# Fitting a nanobody to the host range protein

This site on the host range protein posed a mixed chemical problem: nonpolar side chains on its helices lay among acidic ones, beside loops bearing aromatic and charged groups. A binder had to cover the greasy surface without leaving buried polar groups unpaired. All structures and binding effects described here were computed, and none was measured.

Target sequence: MITVNRCTERASAIVWTVEYLGLPEGFTTLSEYADYVDELMDDAGYEEFYFKTAEGYPVAYVALCISNDIHHKGDILDITNIVLKPRTGFAPWVWRWVYAEATRRGCQWVSRCEHEHDGSIRNVFKRV

Starting nanobody: EVQLVESGGGLVQAGGSLRLSCVASGITVEEYPMAWYRQPPGNERDWVATIYQDLTQYADSVKGRFTVSRDNAKNTLYLQMNSLEPEDTATYYCWDDRNAIWGQGTLVTVSS

Predicted complex (target, then binder):
Amino acid sequence: MITVNRCTERASAIVWTVEYLGLPEGFTTLSEYADYVDELMDDAGYEEFYFKTAEGYPVAYVALCISNDIHHKGDILDITNIVLKPRTGFAPWVWRWVYAEATRRGCQWVSRCEHEHDGSIRNVFKRV
Amino acid sequence: EVQLVESGGGLVQAGGSLRLSCVASGITVEEYPMAWYRQPPGNERDWVATIYQDLTQYADSVKGRFTVSRDNAKNTLYLQMNSLEPEDTATYYCWDDRNAIWGQGTLVTVSS
């Protein structure tokens, strides 16, 4: 059984990011990267959640906010970041929860960034 | 087979110190993301500290009092706990994040 809890820490998500993608360009050490992420996210005002197993350890992280823009009528549940623990199959559970949460909040849209093979980033909007 | 064996728990007075050890086999603690969790009596398991590469991070409730470290030659993870408070009473678990493996735990009791 998977439960969703508000985050009190980001350590697991930071570790998973580096395990999967390596240290992002421009950072020298993992601690430098972690400090940057913590400072940025502490000021951003996103809601942050861990998906946890019954044993209490996290397997997925989601950061989200409510946004609006002139091209989409109604509230947008903006998925600003998703990090999955490597070598797990929890992506369908995360997306099921995201759309349920969008419905519960009365959002008309879910949005996220997709990374394309050519290195570009595309914003994707889906009706709820 | 991965095994994690915690030790060093016991009864200590408030304000005291303890050092917990987690001896690992089947993995190299230097190469794996490792953590300490704790489970207070009747409560859920809570994250305490993480160590991976040069990163250490701590729960707000223990920051400044607890230090996670490792000795790669002994393949051992440590948790140094200073300025202990009764709220620190819990079973402490070593965690191998990559393999999703717990140790068996070591009990720490902090008395007033």
């Amino acid at each position: 059984m998977i439960t969703v809890n508000r985050c009190t820490e980001r350590a697991s998500a930071i570790v998973w990011t580096v395990e999967y993608l390596g240290l992002p360009e421009g950072f020298t050490t993992l601690s430098e990267y972690a400090d940057y992420v913590d400072e940025l996210m502490d000021d951003a005002g996103y809601e942050e959640f861990y998906f946890k197993t019954a044993e209490g350890y996290p397997v997925a992280y989601v950061a989200l906010c409510i946004s609006n823009d002139i091209h989409h009528k109604g509230d947008i549940l903006d998925i600003t970041n998703i990090v999955l623990k490597p070598r797990t199959g929890f992506a369908p559970w995360v997306w099921r929860w995201v759309y349920a949460e969008a419905t519960r909040r009365g959002c008309q849209w879910v949005s996220r960034c997709e990374h394309e093979h050519d290195g570009s980033i595309r914003n994707v909007f889906k009706r709820v | 087979e991965v095994q994690l064996v915690e030790s060093g728990g016991g009864l200590v007075q408030a304000g005291g110190s303890l050092r917990l050890s987690c001896v690992a086999s089947g993995i190299t603690v230097e190469e794996y993301p490792m953590a300490w969790y704790r489970q207070p009596p009747g409560n859920e398991r809570d994250w305490v500290a993480t160590i991976y590469q040069d990163l250490t991070q701590y729960a707000d409730s223990v920051k400044g009092r607890f230090t996670v470290s490792r000795d790669n030659a002994k393949n051992t993870l440590y948790l140094q706990m200073n300025s202990l408070e009764p709220e620190d009473t819990a079973t402490y678990y070593c965690w191998d994040d990559r393999n999703a493996i717990w140790g068996q735990g070591t009990l720490v009791t902090v008395s007033s």

Numbering is sequential along each chain, with no antibody scheme applied. The nanobody's first two binding loops, CDR1 and CDR2, initially met the helices around target Val15 and Leu30, while CDR3 reached target Glu19, Tyr57 and Lys85. Each trial was built on and compared with the current lead, the best design so far.

## Trial 1: Glycine in place of Leu55 and Arg98

This pair of mutations was predicted to be damaging. Binder Leu55 had rested against target Leu30, Ser31 and Ala34, and Arg98 had formed a salt bridge with target Glu19. The glycines kept none of these contacts and the nanobody docked differently, though neither mutation could be blamed individually.

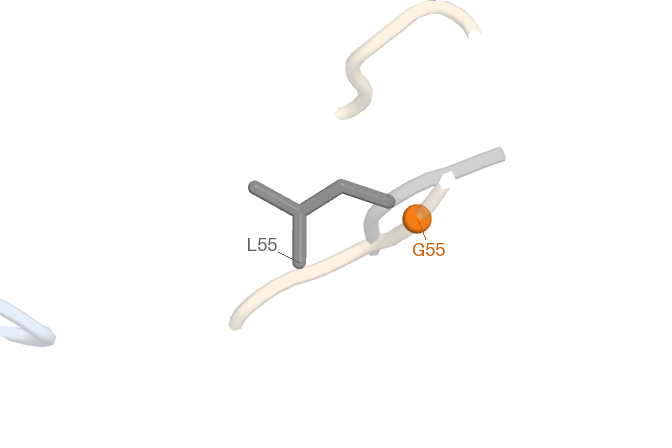
Glycine (orange) in place of Leu55 (gray), with the old binder laid onto the new pose and no target residue (blue elsewhere) near enough to draw. The close-ups each come from a single predicted structure, whose polar contacts are dashed; the text goes by what most predictions agree on, which may be fewer bonds.

## Trial 2: Valine in place of Gln53

The prediction for this CDR2 mutation was damaging. Glutamine had leaned on target Leu30, which valine only grazed, and binder Asp54 and Leu55 each lost a contact with target Ser31. The shorter, branched side chain may have unsettled its neighbours.

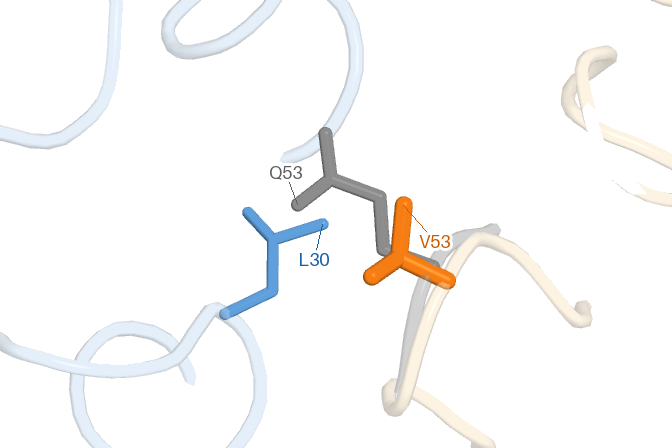
Valine in place of Gln53, with target Leu30.

## Trial 3: Threonine in place of Leu55

Threonine was predicted to be severely damaging, leaving no reliable binding arrangement. Smaller and more polar than leucine, it probably could not cover target Leu30, Ser31 and Ala34 as well.

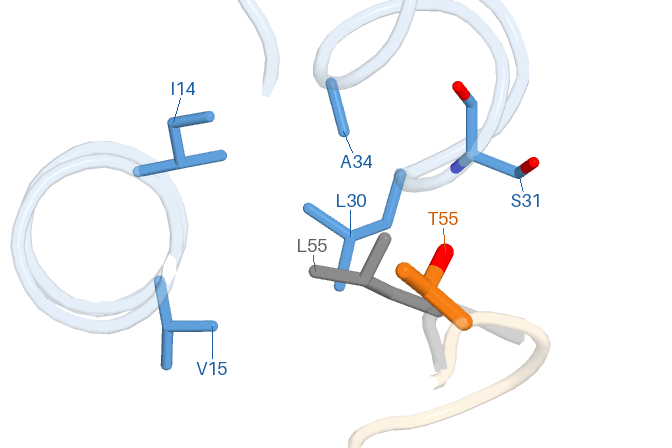
Threonine in place of Leu55, with target Leu30, Ser31 and Ala34.

## Trial 4: Asparagine in place of Leu55

Modelling found asparagine highly damaging too, and could not place the nanobody with confidence. Asparagine resembles leucine in shape but ends in a polar amide, suggesting that the patch around target Leu30 and Ala34 favored hydrocarbon.

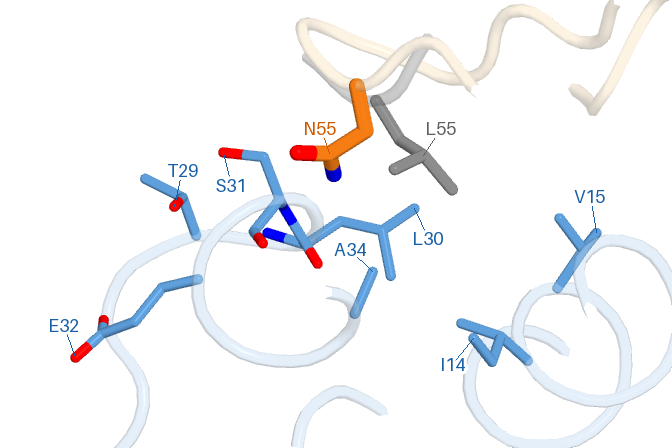
Asparagine in place of Leu55, laid onto the earlier pose beside target Leu30, Ser31 and Ala34.

## Trial 5: Glutamate in place of Asp54, glycine in place of Asp97

Together these were predicted to be severely damaging, with no dependable complex. Binder Asp54 had hydrogen-bonded to target Thr29, Ser31 and the Leu30 backbone. Binder Asp97 had made a hydrogen bond to target Trp16 and a salt bridge to target Lys85. Disturbing either network could have been responsible.

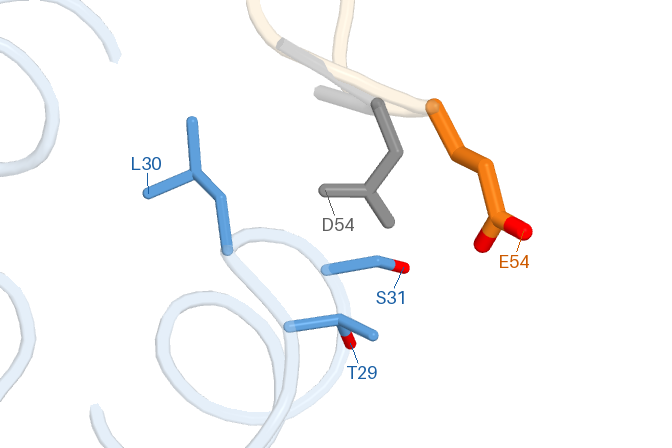
Glutamate in place of Asp54, with target Thr29, Leu30 and Ser31.

## Trial 6: Tyrosine in place of Glu31, leucine in place of Gln57

This combination was predicted to be advantageous and became the current lead. Binder position 31, in CDR1, made no lasting contact before or after. In CDR2, leucine retained glutamine's contact with target Ala11 but lost its hydrogen bond to target Asp38. Meanwhile, binder Tyr52 exchanged target Leu30 for Val18, and binder Asp54 let go of target Thr29. These contacts did not readily explain the gain, and neither mutation could take sole credit.

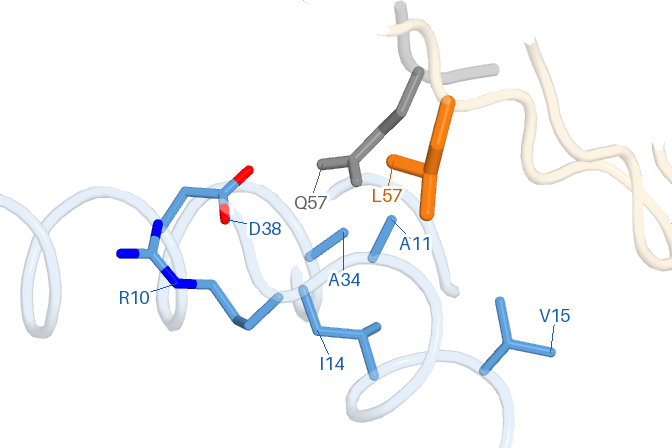
Leucine in place of Gln57, with target Ala11, Ile14 and Asp38.

## Trial 7: Arginine in place of Ala100

A damaging effect was predicted for this CDR3 mutation. Like alanine, arginine touched target Tyr57, but it also reached target Lys85. Repulsion between the two positive charges probably outweighed the added contact.

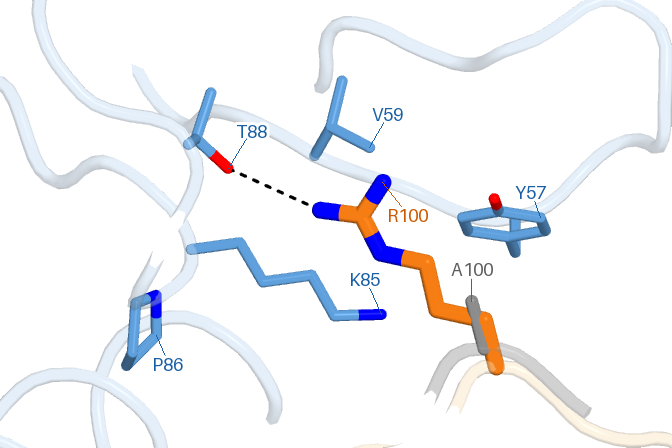
Arginine in place of Ala100, with target Tyr57 and Lys85.

## Trial 8: Arginine in place of Tyr52

Arginine here was computed to be severely damaging, and no trustworthy arrangement emerged. The CDR2 tyrosine had lain across target Val15, Val18 and Glu19. Despite the nearby acid, a flexible, charged side chain apparently made a poor substitute for a ring over the valines.

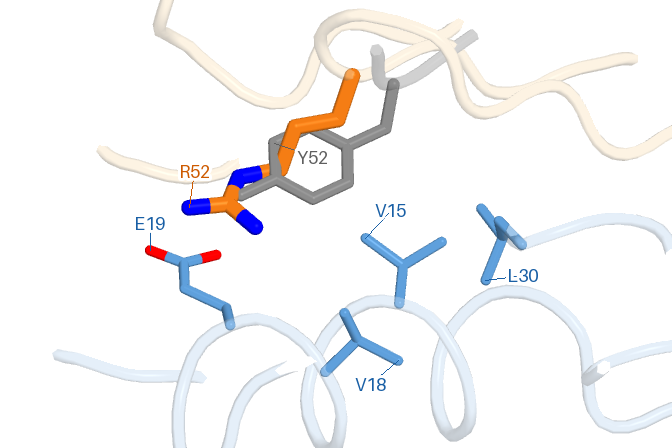
Arginine in place of Tyr52, with target Val15, Val18 and Glu19.

## Trial 9: Phenylalanine in place of Tyr52

Phenylalanine was predicted to be tolerated, with essentially no change, so the lead kept tyrosine. The ring still covered target Val15, Val18 and Glu19, suggesting that the hydroxyl contributed little.

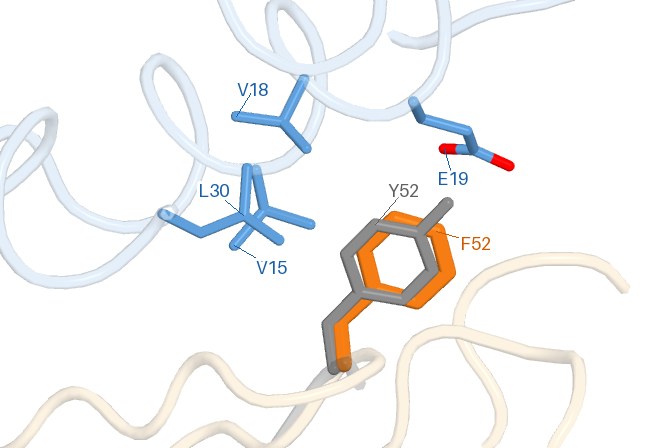
Phenylalanine in place of Tyr52, with target Val15, Val18 and Glu19.

## Trial 10: Tyrosine in place of Leu57

Predicted to be advantageous, this mutation joined Tyr31 in the current lead. Leucine had touched only target Ala11, whereas tyrosine also reached target Ile14, Ala34 and Asp38, donating a hydrogen bond to the last. A nonpolar ring with a polar tip seemed well matched to this mixed surface.

Elsewhere, binder Asp54 gained hydrogen bonds to the backbone of target Leu30 and Ser31, binder Tyr52 returned from target Val18 to Leu30, and binder Ala100 lost contact with target Tyr57.

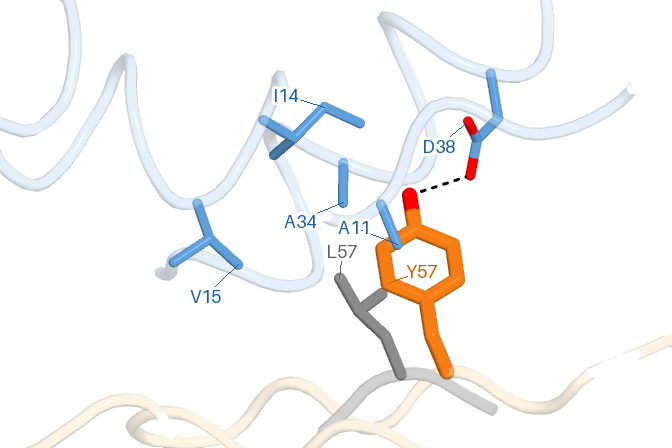
Tyrosine in place of Leu57, with target Ala11, Ile14, Ala34 and Asp38.

## Trial 11: Arginine in place of Trp95, glutamate in place of Asp97

The calculations rated this CDR3 pair highly damaging. Arginine kept tryptophan's contact with target Tyr57 and added a hydrogen bond, but brought positive charge near target Lys85. Glutamate preserved the salt bridge to that lysine while losing aspartate's hydrogen bonds to it and to target Trp16. Binder Tyr57 also slipped off target Ile14 and Ala34. Both repulsion and lost contacts may have contributed.

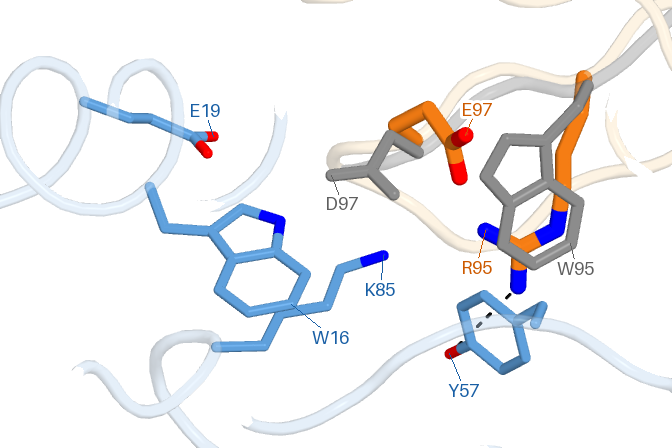
Arginine in place of Trp95 and glutamate in place of Asp97, with target Trp16, Tyr57 and Lys85.

## Trial 12: Phenylalanine in place of binder Tyr57

Removing this hydroxyl was predicted to be severely damaging, and the nanobody's placement became uncertain. Phenylalanine could not hydrogen-bond to target Asp38, but neither could leucine, which had supported a complex. Perhaps the larger ring shielded the acid from water without offering it a partner.

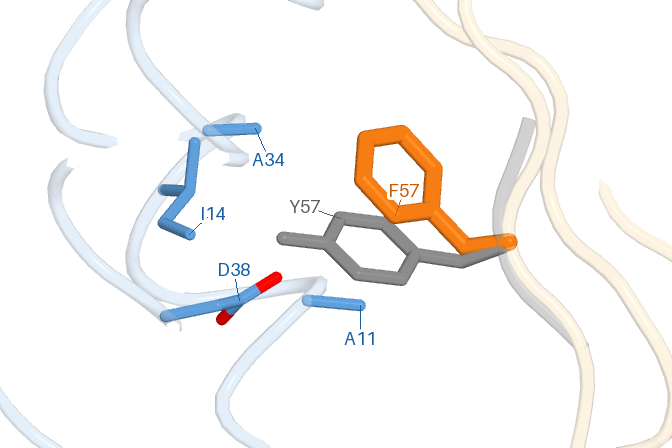
Phenylalanine in place of binder Tyr57, laid onto the earlier pose beside target Ile14, Ala34 and Asp38.

## Trial 13: Histidine in place of Pro33, methionine in place of Leu55

These mutations were jointly predicted to be damaging. Methionine retained leucine's partners. In CDR1, histidine touched target Ser12 and Val15, where proline had touched Val15 and Glu19, and binder Arg98 lost its salt bridge to target Glu19. The contact changes centred on that region, but methionine could not be cleared.

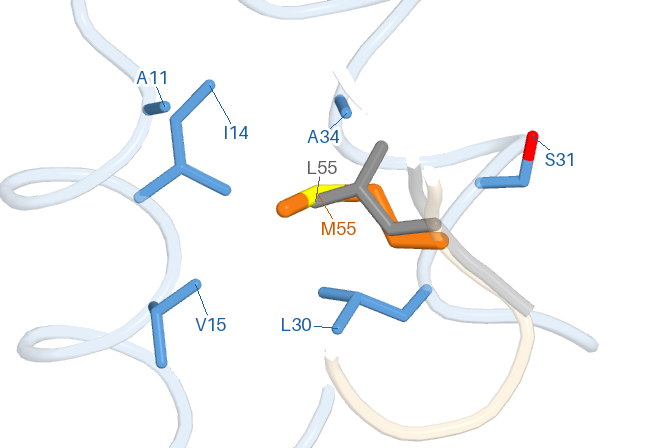
Methionine in place of Leu55, with target Leu30, Ser31 and Ala34.

## Trial 14: Histidine in place of Arg98

Histidine was tolerated in the prediction, roughly matching the lead without replacing it. The salt bridge to target Glu19 became a hydrogen bond, and framework Trp102 gained contact with target Glu55. A full positive charge therefore seemed dispensable here.

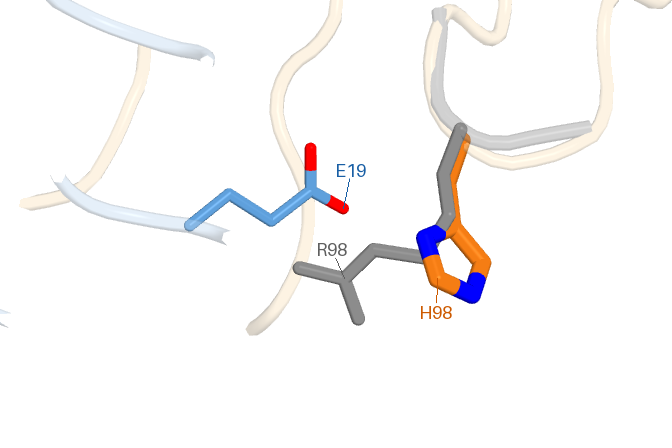
Histidine in place of Arg98, with target Glu19.

## Trial 15: Glutamate in place of Asp54, tyrosine in place of Leu55

Enlarging both residues was predicted to be damaging. Glutamate kept aspartate's hydrogen bonds, and tyrosine added target Ala11 and Val15 to leucine's partners. However, framework Trp47 lost target Ala11, and binder Tyr57 lost target Ile14 and Ala34. The added bulk may have displaced useful neighbours.

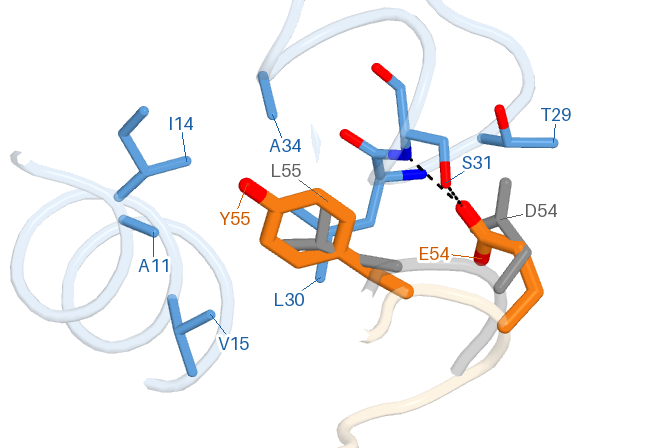
Glutamate in place of Asp54 and tyrosine in place of Leu55, with target Ala11, Val15, Leu30 and Ser31.

## Trial 16: Valine in place of Tyr52

The computed effect was severely damaging, with no credible docking. Tyrosine had spanned target Val15 and Leu30, and valine, although hydrophobic, probably lacked the reach and flat face of an aromatic ring.

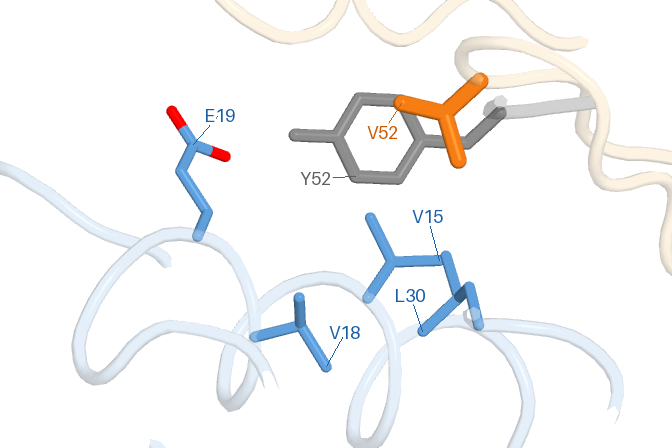
Valine in place of Tyr52, with target Val15 and Leu30.

## Trial 17: Tyrosine in place of Pro33, valine in place of Tyr52

This pair was also predicted to be highly damaging and gave no reliable complex. Both original residues had touched target Val15, yet adding a ring at binder position 33 did not compensate for removing one at 52.

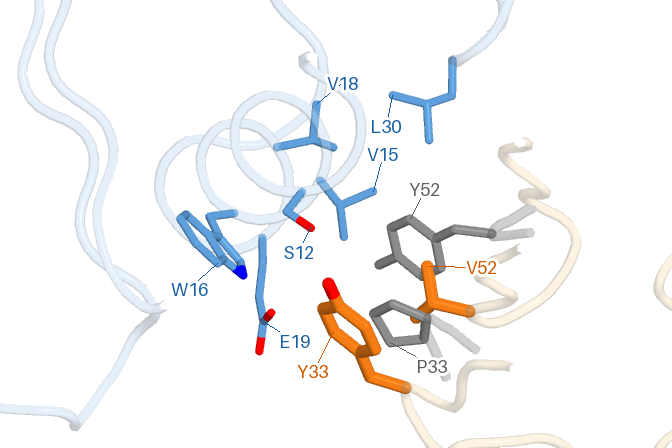
Tyrosine in place of Pro33 and valine in place of Tyr52, with target Val15, Glu19 and Leu30.

## Trial 18: Asparagine in place of Pro33, lysine in place of binder Tyr57

The two were predicted to be tolerated, with no clear change, and were not carried forward. Lysine kept target Ala11 and formed a salt bridge with target Asp38, giving up tyrosine's wider packing. Asparagine kept target Val15, but both it and binder Arg98 lost their interactions with target Glu19. The new charge pair may have offset these losses.

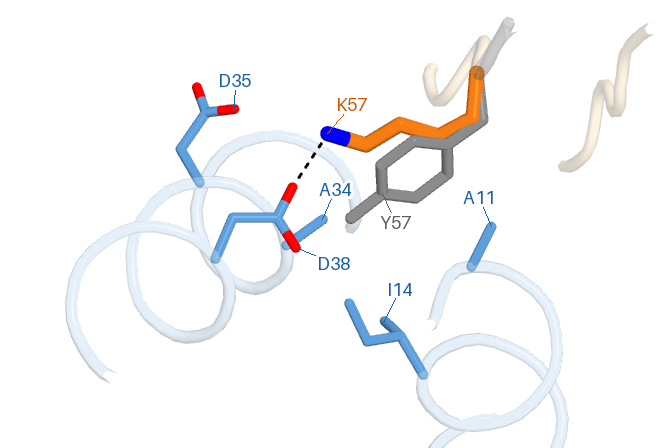
Lysine in place of binder Tyr57, with target Ala11 and Asp38.

## Trial 19: Leucine in place of Trp95

Leucine was predicted to be damaging. It still touched target Tyr57, but binder Asp97 traded its hydrogen bond to target Trp16 and salt bridge to target Lys85 for hydrogen bonds to that tyrosine. Framework Tyr37 also met target Pro58. Tryptophan's broad ring may have held CDR3 in a more favorable position.

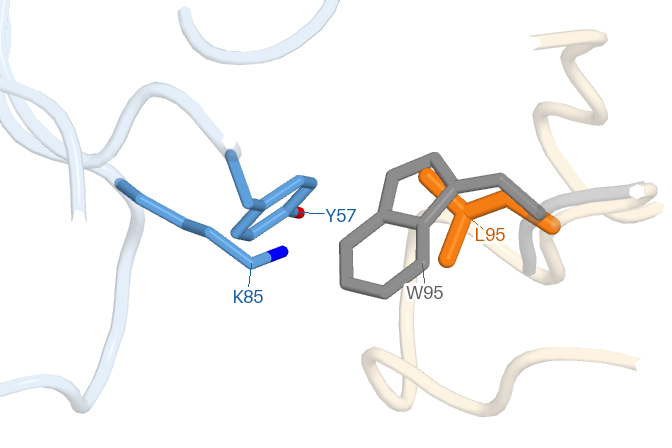
Leucine in place of Trp95, with target Tyr57 and Lys85.

## The final design

The best design came from trial 10, carrying tyrosine in place of both Glu31 and Gln57. It was predicted to be far better than the start, with a confidently modelled interface.

Final sequence: EVQLVESGGGLVQAGGSLRLSCVASGITVEYYPMAWYRQPPGNERDWVATIYQDLTYYADSVKGRFTVSRDNAKNTLYLQMNSLEPEDTATYYCWDDRNAIWGQGTLVTVSS

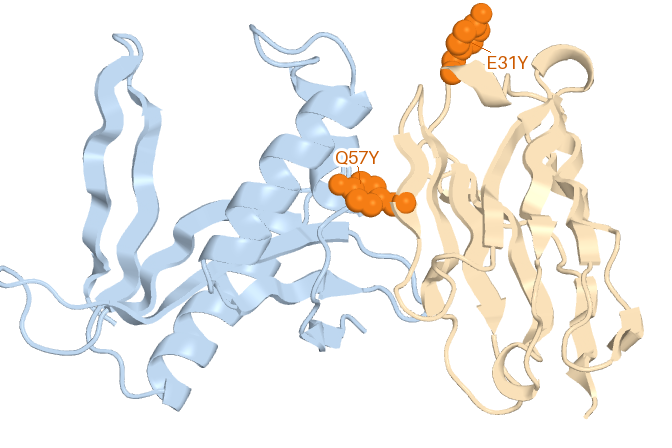
The final complex, with the target pale blue, the binder pale orange, and binder Tyr31 and Tyr57 as orange spheres.

## What this target wants from a binder

Against the helices, the predictions favored a CDR2 with an aromatic ring at 52, glutamine over valine at 53, and leucine at 55, alongside Asp54 bonded to the target backbone. Binder position 57 did best with a side chain that touched target Ala11 and offered target Asp38 a polar partner: tyrosine, or possibly lysine. The contribution of binder Tyr31 remained unresolved.

In CDR3, they favored Trp95 against target Tyr57, with binder Asp97 linking target Trp16 and Lys85, although neither Asp54 nor Asp97 was mutated alone. Either arginine or histidine at 98 served target Glu19.

The predictions argued against small or polar residues at 55, losing the ring at 52, phenylalanine at 57, enlarging 54 and 55 together, and placing positive charge beside target Lys85.